# Designing a minibinder for a bacterial cofactor biosynthesis protein

An arginine sits beside a proline in a surface loop of a bacterial dinitrogenase iron-molybdenum cofactor biosynthesis protein. Nearby lie a pair of glycines, several isoleucines and a few acidic residues. This site is the target for a 94-residue minibinder. Every structure and binding outcome described here comes from a predictive model, and none has been measured.

Target sequence: MKPKILIPLYGSQVAPRFDLSTEVIVVNLGETLPGKREKILVLPHASPDELCRLILTEKVDVVICGGIEEEYFQYLSWKRVQVIDSVIGSSKSAIQHYRNGKLLAGAILPANTID

Starting binder sequence: GKLYLVTLIPLKRDEDGKLKSIRVIMEKERVERLIKKFGLSYAVGLKVENAPPRPNEEVLPADVSDEEIEKIIEEALKEGKVFVEIKPGPFRLQ

Predicted complex (target, then binder):
Amino acid sequence: MKPKILIPLYGSQVAPRFDLSTEVIVVNLGETLPGKREKILVLPHASPDELCRLILTEKVDVVICGGIEEEYFQYLSWKRVQVIDSVIGSSKSAIQHYRNGKLLAGAILPANTID
Amino acid sequence: GKLYLVTLIPLKRDEDGKLKSIRVIMEKERVERLIKKFGLSYAVGLKVENAPPRPNEEVLPADVSDEEIEKIIEEALKEGKVFVEIKPGPFRLQ
């Protein structure tokens, strides 16, 4: 199965707050062409309602995020979108761990330093 | 020294299903000491963001004691993971 994944971003990291993110990466794991596998989408302002709407219109199967408030977690779950929350790490590492079947809610992926 | 906007973001939802974050302006050396002491995950922002506090954001004064902020971090880590957003910028206390 090749799901479509959305990850709210903070720079190269999974965003710590779903509700405050203005930038997301959408990854279509079923796509083999590099220029068509991933896209970056930008919201004009932070809006969890608009982000949820984007998730549904993009037909996202899985959201990988950091902190997410219960209202949005339950809404997306009710819409049959899997939410893997409380993840800390780079978006690239999160995608790789997900592809390998090893990403769980609460994961702490390779450490980040100010250096 | 150089001032950063530091936001401490506990990732565990509270009993009302909400997230709280804690915002404080502090010098670079101070935030580095806190990150090192507690092994905190962090990211430095490269994007300009709105400076006003958001809903569910507690603003601490820049002169908050080490004892008080360390206690806050300790309590948050007891509940779960904490992420630190660091935003350099034109933050001034003059």
């Amino acid at each position: 199965m090749k799901p479509k994944i959305l990850i709210p971003l903070y720079g190269s990291q999974v965003a710590p707050r779903f509700d405050l993110s203005t930038e997301v990466i959408v990854v279509n794991l079923g796509e083999t062409l590099p220029g068509k596998r991933e896209k970056i989408l930008v919201l004009p302002h932070a809006s969890p309602d608009e982000l949820c709407r984007l998730i549904l219109t993009e037909k996202v199967d899985v959201v990988i995020c950091g902190g997410i408030e219960e209202e949005y977690f339950q809404y997306l779950s009710w819409k049959r979108v899997q939410v893997i929350d409380s993840v800390i790490g780079s978006s690239k590492s999160a995608i790789q761990h997900y592809r390998n079947g090893k990403l769980l809610a609460g994961a702490i992926l390779p450490a980040n330093t100010i250096d | 020294g150089k001032l950063y906007l530091v936001t401490l973001i506990p990732l565990k939802r509270d009993e009302d299903g909400k997230l709280k974050s804690i915002r404080v302006i502090m010098e670079k050396e101070r935030v580095e000491r806190l990150i090192k002491k507690f092994g905190l995950s962090y990211a430095v922002g490269l994007k300009v963001e709105n400076a006003p506090p958001r809903p569910n954001e507690e603003v601490l004064p820049a002169d908050v004691s080490d004892e008080e902020i360390e206690k806050i971090i300790e309590e948050a880590l007891k509940e779960g993971k904490v992420f630190v957003e660091i935003k350099p910028g034109p933050f001034r206390l003059q």

At the start, binder I9, L11 and F83 gather around target P16, and the last two also reach target I88. A binder loop carrying R13, G17, K18 and L19 runs along the target stretch from G67 to E70. Each design is compared with its parent, the best design up to that point.

## 1. G17F

What happens when a loop glycine of the binder acquires an aromatic ring? G17F is predicted to destabilize the complex severely. In the parent, G17 forms a backbone-to-backbone hydrogen bond with target E70, whereas the variant cannot be placed on the target with confidence. Glycine can adopt backbone angles that are costly for other residues, and this loop may need them.

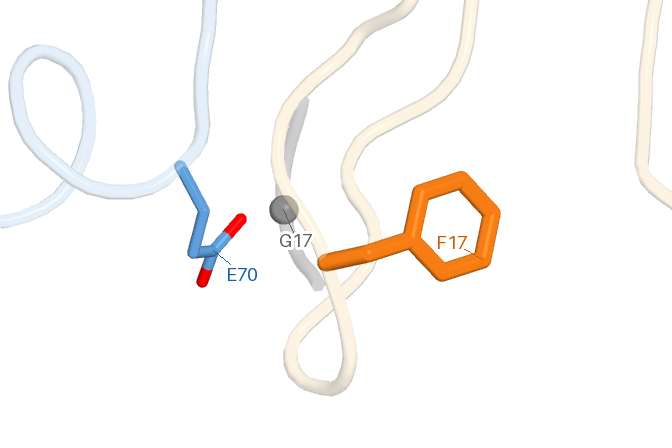
G17F near target E70, with the old side chain in gray, the new one in orange and target residues in blue. The close-ups each come from a single predicted structure, whose polar contacts are dashed; the text counts only contacts that most of the models share.

## 2. L19I

Does it matter where a side chain branches? L19I, in the same binder loop, is predicted to improve binding, and it becomes the parent. Isoleucine lies against target R17, G67, I68 and E69 just as leucine did, though the backbone hydrogen bond to E69 disappears.

The gains come in another binder loop: P55 makes a backbone hydrogen bond to target R17 and touches L20, while N56 hydrogen-bonds to E69. Branching closer to the backbone may subtly reseat the binder and bring that second loop within reach.

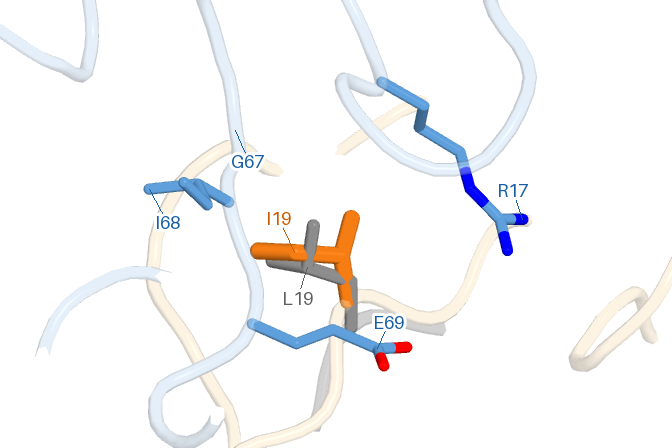
L19I among target R17, G67, I68 and E69.

## 3. I19A

Can a methyl group do the same job? I19A is predicted to be very harmful in this parent. Isoleucine covered target R17 and G67 through E69, and with alanine no reliable bound arrangement emerges. Lost packing is a possible cause, but there are no trustworthy new contacts to check it against.

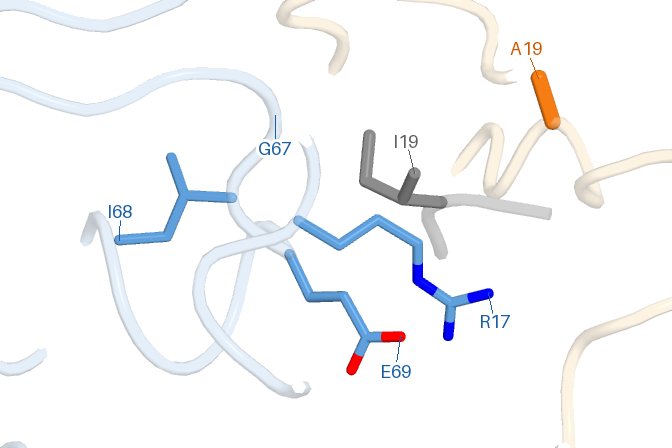
I19A laid onto the earlier design's pose, with target R17, G67, I68 and E69.

## 4. L11P

How does the binder loop respond to a proline at position 11? L11P is predicted to impair binding greatly. Leucine rests against target P16, S86 and I88, while the proline variant finds no convincing pose. Proline has a shorter reach and constrains the backbone, so it may both vacate this largely nonpolar patch and distort the loop leading to binder R13.

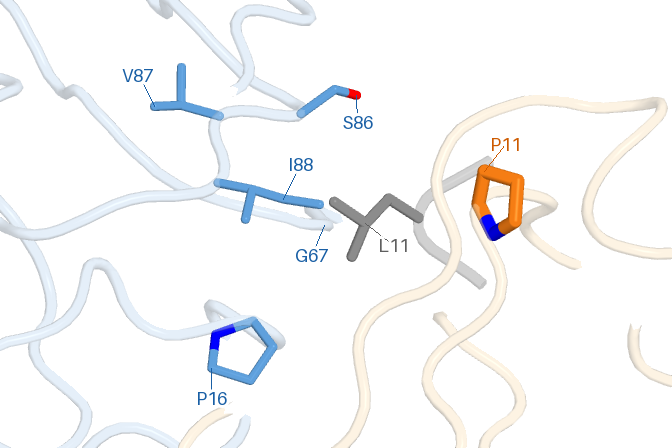
L11P laid onto the earlier design's pose, with target P16, G67, S86, V87 and I88.

## 5. K81P

What about proline in place of a loop lysine? K81P is predicted to stabilize the complex and joins L19I in the parent. Binder K81 touched target G106 and I108 and hydrogen-bonded to the G106 backbone. Proline gives up that bond, keeps both neighbors and adds target I88. Elsewhere, binder L11 gains target G66, and binder K87 leaves target Y10.

A compact, nonpolar ring plausibly suits two isoleucines better than a flexible, charged chain does. It may also steady the binder loop.

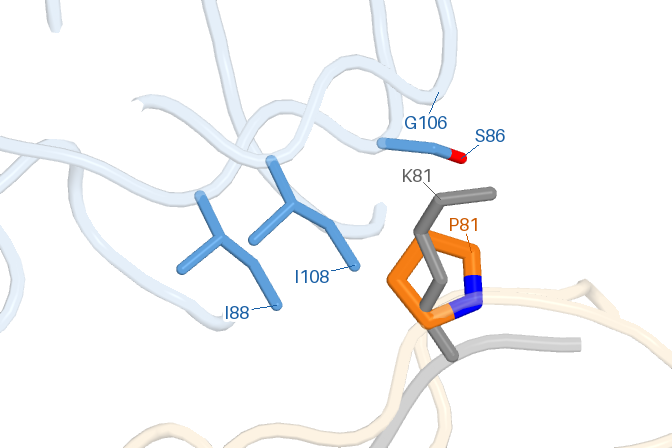
K81P beside target S86, I88, G106 and I108.

## 6. S41P

Target I88 also meets a loop serine of the binder, so what does proline do there? S41P is predicted to be harmless, with no clear benefit, and the parent keeps its serine. Both residues touch I88. This suggests that the hydroxyl is dispensable and that the loop can accommodate a small ring.

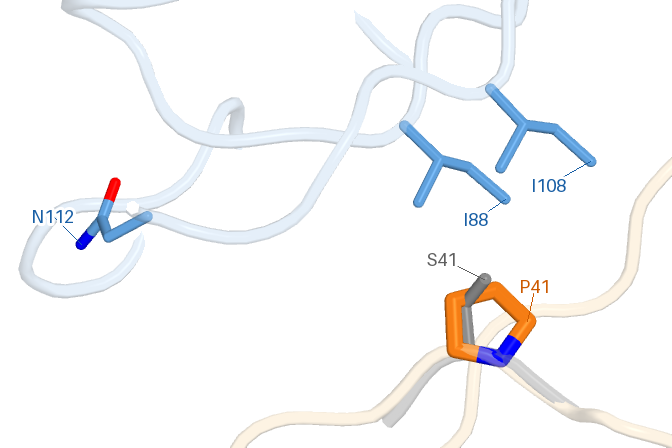
S41P with target I88, I108 and N112.

## 7. P81L

Would another nonpolar residue serve at binder position 81? P81L is predicted to impair binding. Leucine contacts the same target residues as proline, I88, G106 and I108, but binder L11 loses target G66. Nonpolar character alone seems insufficient. The larger, more flexible leucine may shift the way the neighboring binder surface settles.

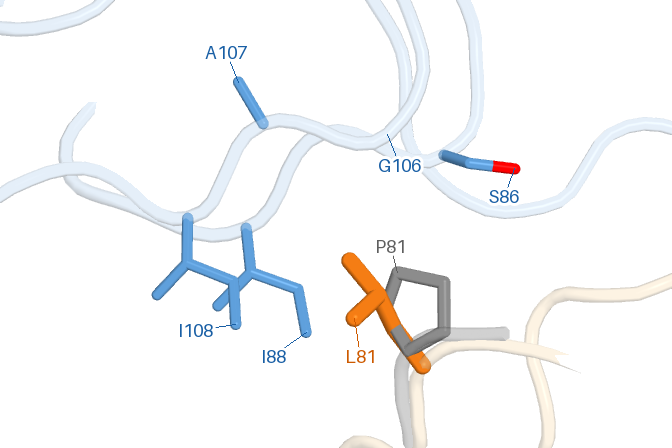
P81L near target S86, I88, G106, A107 and I108.

## 8. I19A with P81 present

How does alanine at binder position 19 fare now that the parent carries P81? This time I19A is predicted to leave binding about unchanged, and I19 stays. Alanine gives up target R17, G67 and I68, retaining only E69, to which it adds a backbone hydrogen bond. Binder R13 stops packing against target I68, and binder E85 gains a hydrogen bond to target Y10.

The same substitution was very damaging in design 3. P81 may anchor the complex well enough to absorb the loss, or the difference may reflect uncertainty in the prediction. Either way, a large side chain at position 19 cannot be called essential.

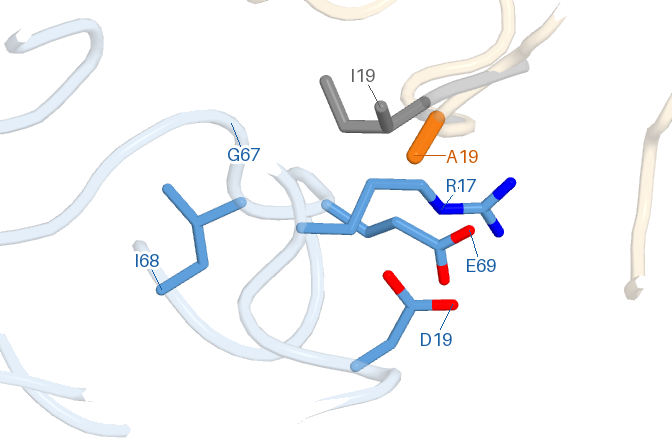
I19A with target R17, D19, G67, I68 and E69.

## 9. G17Y

Does a ring with a hydroxyl behave differently from phenylalanine at binder position 17? G17Y is also predicted to be very harmful. Tyrosine preserves the backbone hydrogen bond with target E70 and even packs against that residue, and the bond from binder E85 to target Y10 appears again. However, binder L11 comes away from target P16.

With both aromatic residues faring badly, a reasonable inference is that this loop needs glycine's small size or flexibility to seat its other residues.

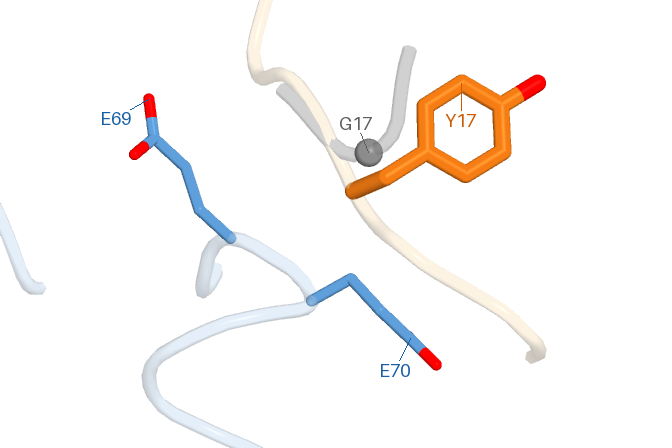
G17Y beside target E69 and E70.

## 10. E57P

Can a residue with no steady target contact influence the interface? E57P, in a binder strand, is predicted to destabilize the complex. Proline makes no lasting contact either, but its neighbors P55 and N56 lose their hydrogen bonds to target R17 and E69. New bonds from the binder I19 backbone to target E69, and from the binder L46 backbone and E85 to target Y10, evidently do not compensate. Proline may disturb the strand and the loop just before it.

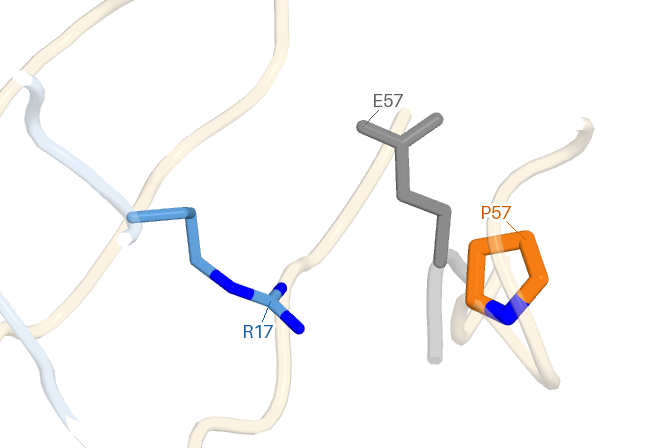
E57P near target R17.

## 11. E57D

And if the acid at that position is merely shortened? E57D is predicted to have little net effect on binding, so it is not carried forward. Aspartate forms a salt bridge with target R17 that glutamate did not sustain. Binder I19 gains a backbone hydrogen bond to target E69, and binder E85 bonds to target Y10.

As with proline, though, the P55 and N56 hydrogen bonds are lost. The salt bridge may offset that loss, which would explain why aspartate breaks even and proline does not.

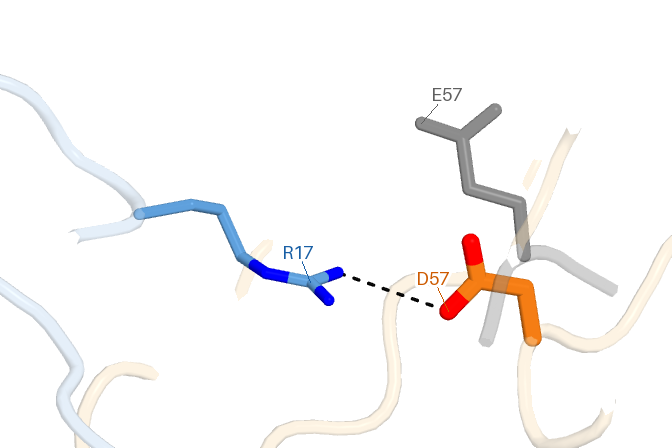
E57D and target R17.

## 12. I9L

Are isoleucine and leucine interchangeable in the binder's first strand? I9L is predicted to impair binding sharply. Both residues lie against target P16 and R17, but with leucine, R17 loses its hydrogen bonds to binder S21 and the P55 backbone. Binder E85 again gains its bond to target Y10.

Isoleucine generally favors strands, and its shape may also hold the arginine where those partners can reach it. An unchanged set of immediate neighbors can conceal a costly rearrangement.

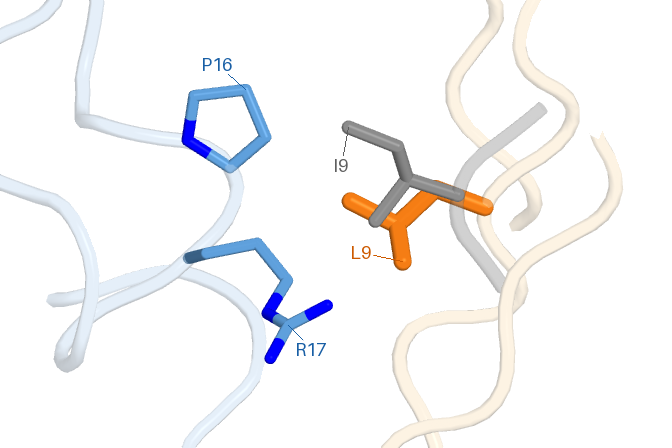
I9L against target P16 and R17.

## 13. S41L

Is there room for a longer nonpolar side chain at binder position 41? The model predicts that S41L strongly destabilizes the complex. Serine touched target I88, whereas leucine touches P16 instead, which suggests that the binder has shifted on the target. Since serine and proline are both tolerated, limited space is a likely explanation.

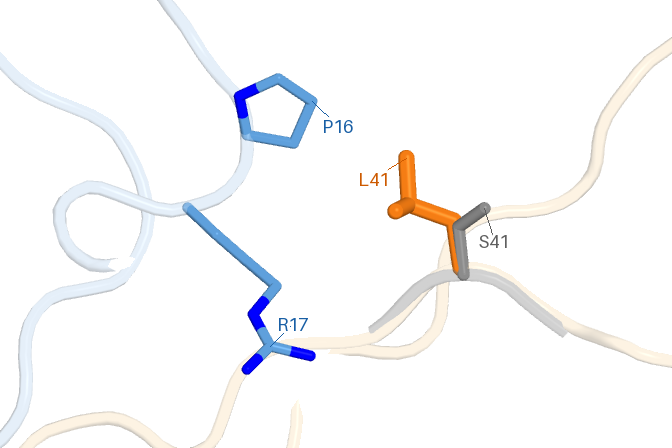
S41L with the old binder laid onto the new pose, showing target P16 and R17.

## 14. P81Y

Could an aromatic ring cover the target isoleucines next to binder position 81? P81Y is predicted to do substantial harm. Tyrosine still meets target I88 and I108 but loses G106, and binder L11 loses target G66, as it did with leucine here. The larger ring probably prevents the close approach that proline allows.

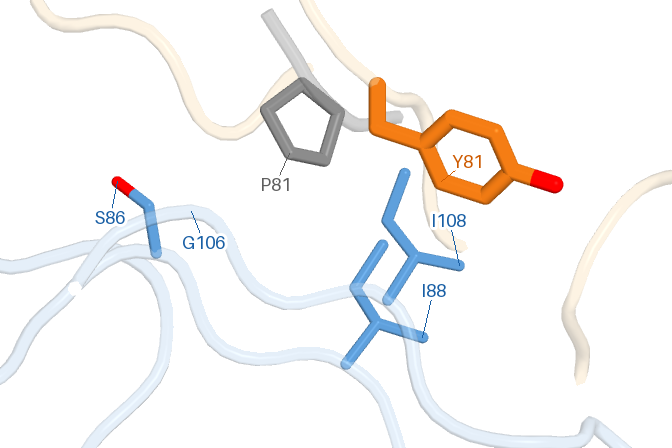
P81Y near target S86, I88, G106 and I108.

## 15. G45I

What comes of adding a side chain opposite target Y10? G45I is predicted to be harmless but no real help, and glycine stays. This binder loop glycine only grazes Y10, while isoleucine packs against it and binder E85 gains its hydrogen bond. Binder A43 loses its own contact with Y10, however, so one packing partner seems simply to replace another.

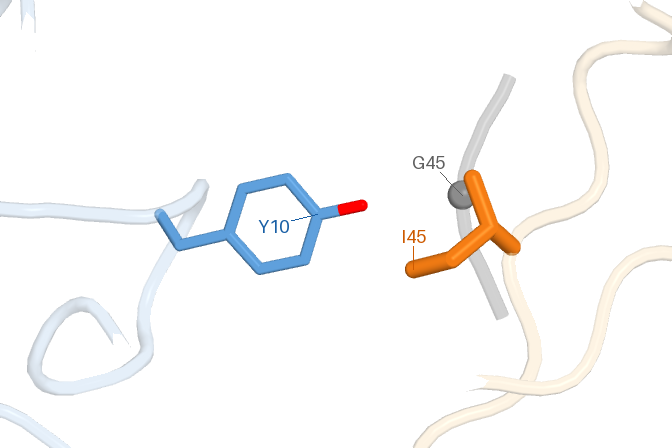
G45I beside target Y10.

## 16. P81W

How does tryptophan's double ring fare at binder position 81? P81W is predicted to impair binding severely. Where proline fitted against target I88, G106 and I108, tryptophan yields no dependable model of the complex. Together with leucine and tyrosine, this points to a spot that tolerates bulk poorly and may benefit from proline's rigid backbone.

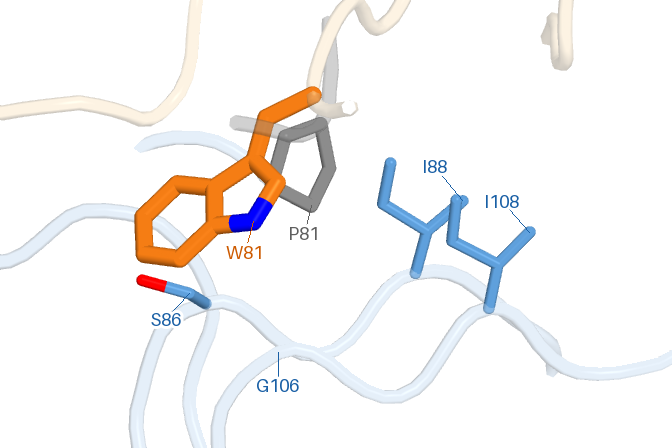
P81W with target S86, I88, G106 and I108.

## 17. S21T

What does one extra methyl group do beside target R17? S21T, in the binder's second strand, is predicted to be helpful and is carried forward. Serine hydrogen-bonded to R17, yet threonine makes only glancing contact with it. Binder E85 gains its bond to target Y10, but that bond also appears in neutral and harmful designs.

The contacts therefore do not explain the gain. Threonine's preference for strands may help support the binder's fold.

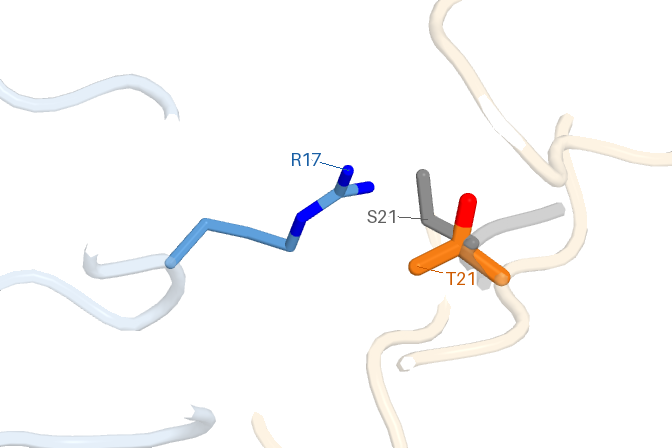
S21T near target R17.

## 18. F83Y

Can the aromatic ring at binder position 83 carry a hydroxyl? F83Y is predicted to destabilize the complex, so phenylalanine remains. From its strand, either ring contacts target P16 and I88, but with tyrosine, binder L11 loses target G66 and binder A43 loses target Y10. A polar group added to this nonpolar patch may push the surfaces slightly out of register.

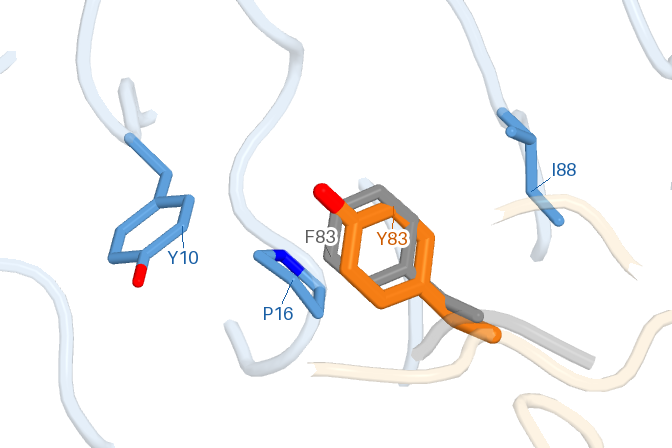
F83Y with target Y10, P16 and I88.

## What this target wants from a binder

The best design is design 17, which carries L19I+S21T+K81P. It is predicted to bind much better than the starting binder, and its interface is modelled with confidence.

Final binder sequence: GKLYLVTLIPLKRDEDGKIKTIRVIMEKERVERLIKKFGLSYAVGLKVENAPPRPNEEVLPADVSDEEIEKIIEEALKEGPVFVEIKPGPFRLQ

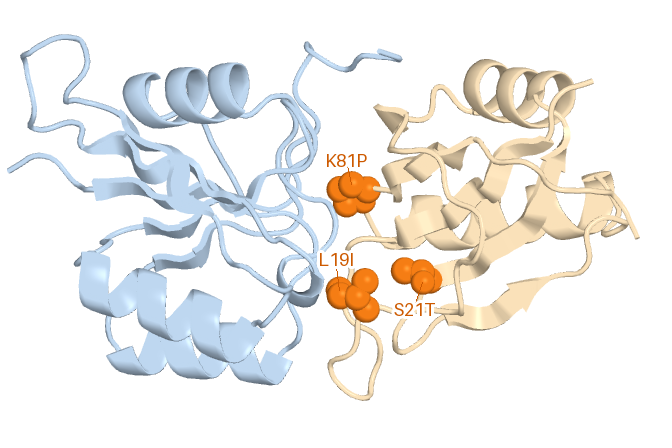
The whole final complex, with the target in pale blue, the binder in pale orange and the side chains that differ from the start as orange spheres.

The predictions favor closely fitted nonpolar residues around target P16 and I88: isoleucine at binder position 9, leucine at 11 and phenylalanine at 83. They prefer proline at binder position 81, against target I88, G106 and I108, and a small residue such as serine or proline at 41.

Along target G67 to E70, the models favor glycine at binder position 17 and isoleucine at 19, although alanine at 19 is tolerated with P81 present. In the final model, binder R13 forms salt bridges with target E70 and D85, and binder K18 forms one with E69. Neither was varied, so their individual importance is untested. Near target R17, the predictions favor threonine at binder position 21 and a loop that lets P55 bond to that arginine and N56 to target E69.

They argue against aromatic rings at binder position 17, bulk at 41 or 81, proline at 11 or 57, leucine at 9 and tyrosine at 83. Extra contacts with target Y10 bring no consistent predicted gain. The models tend to favor substitutions that fit the available space and leave the surrounding interface well seated.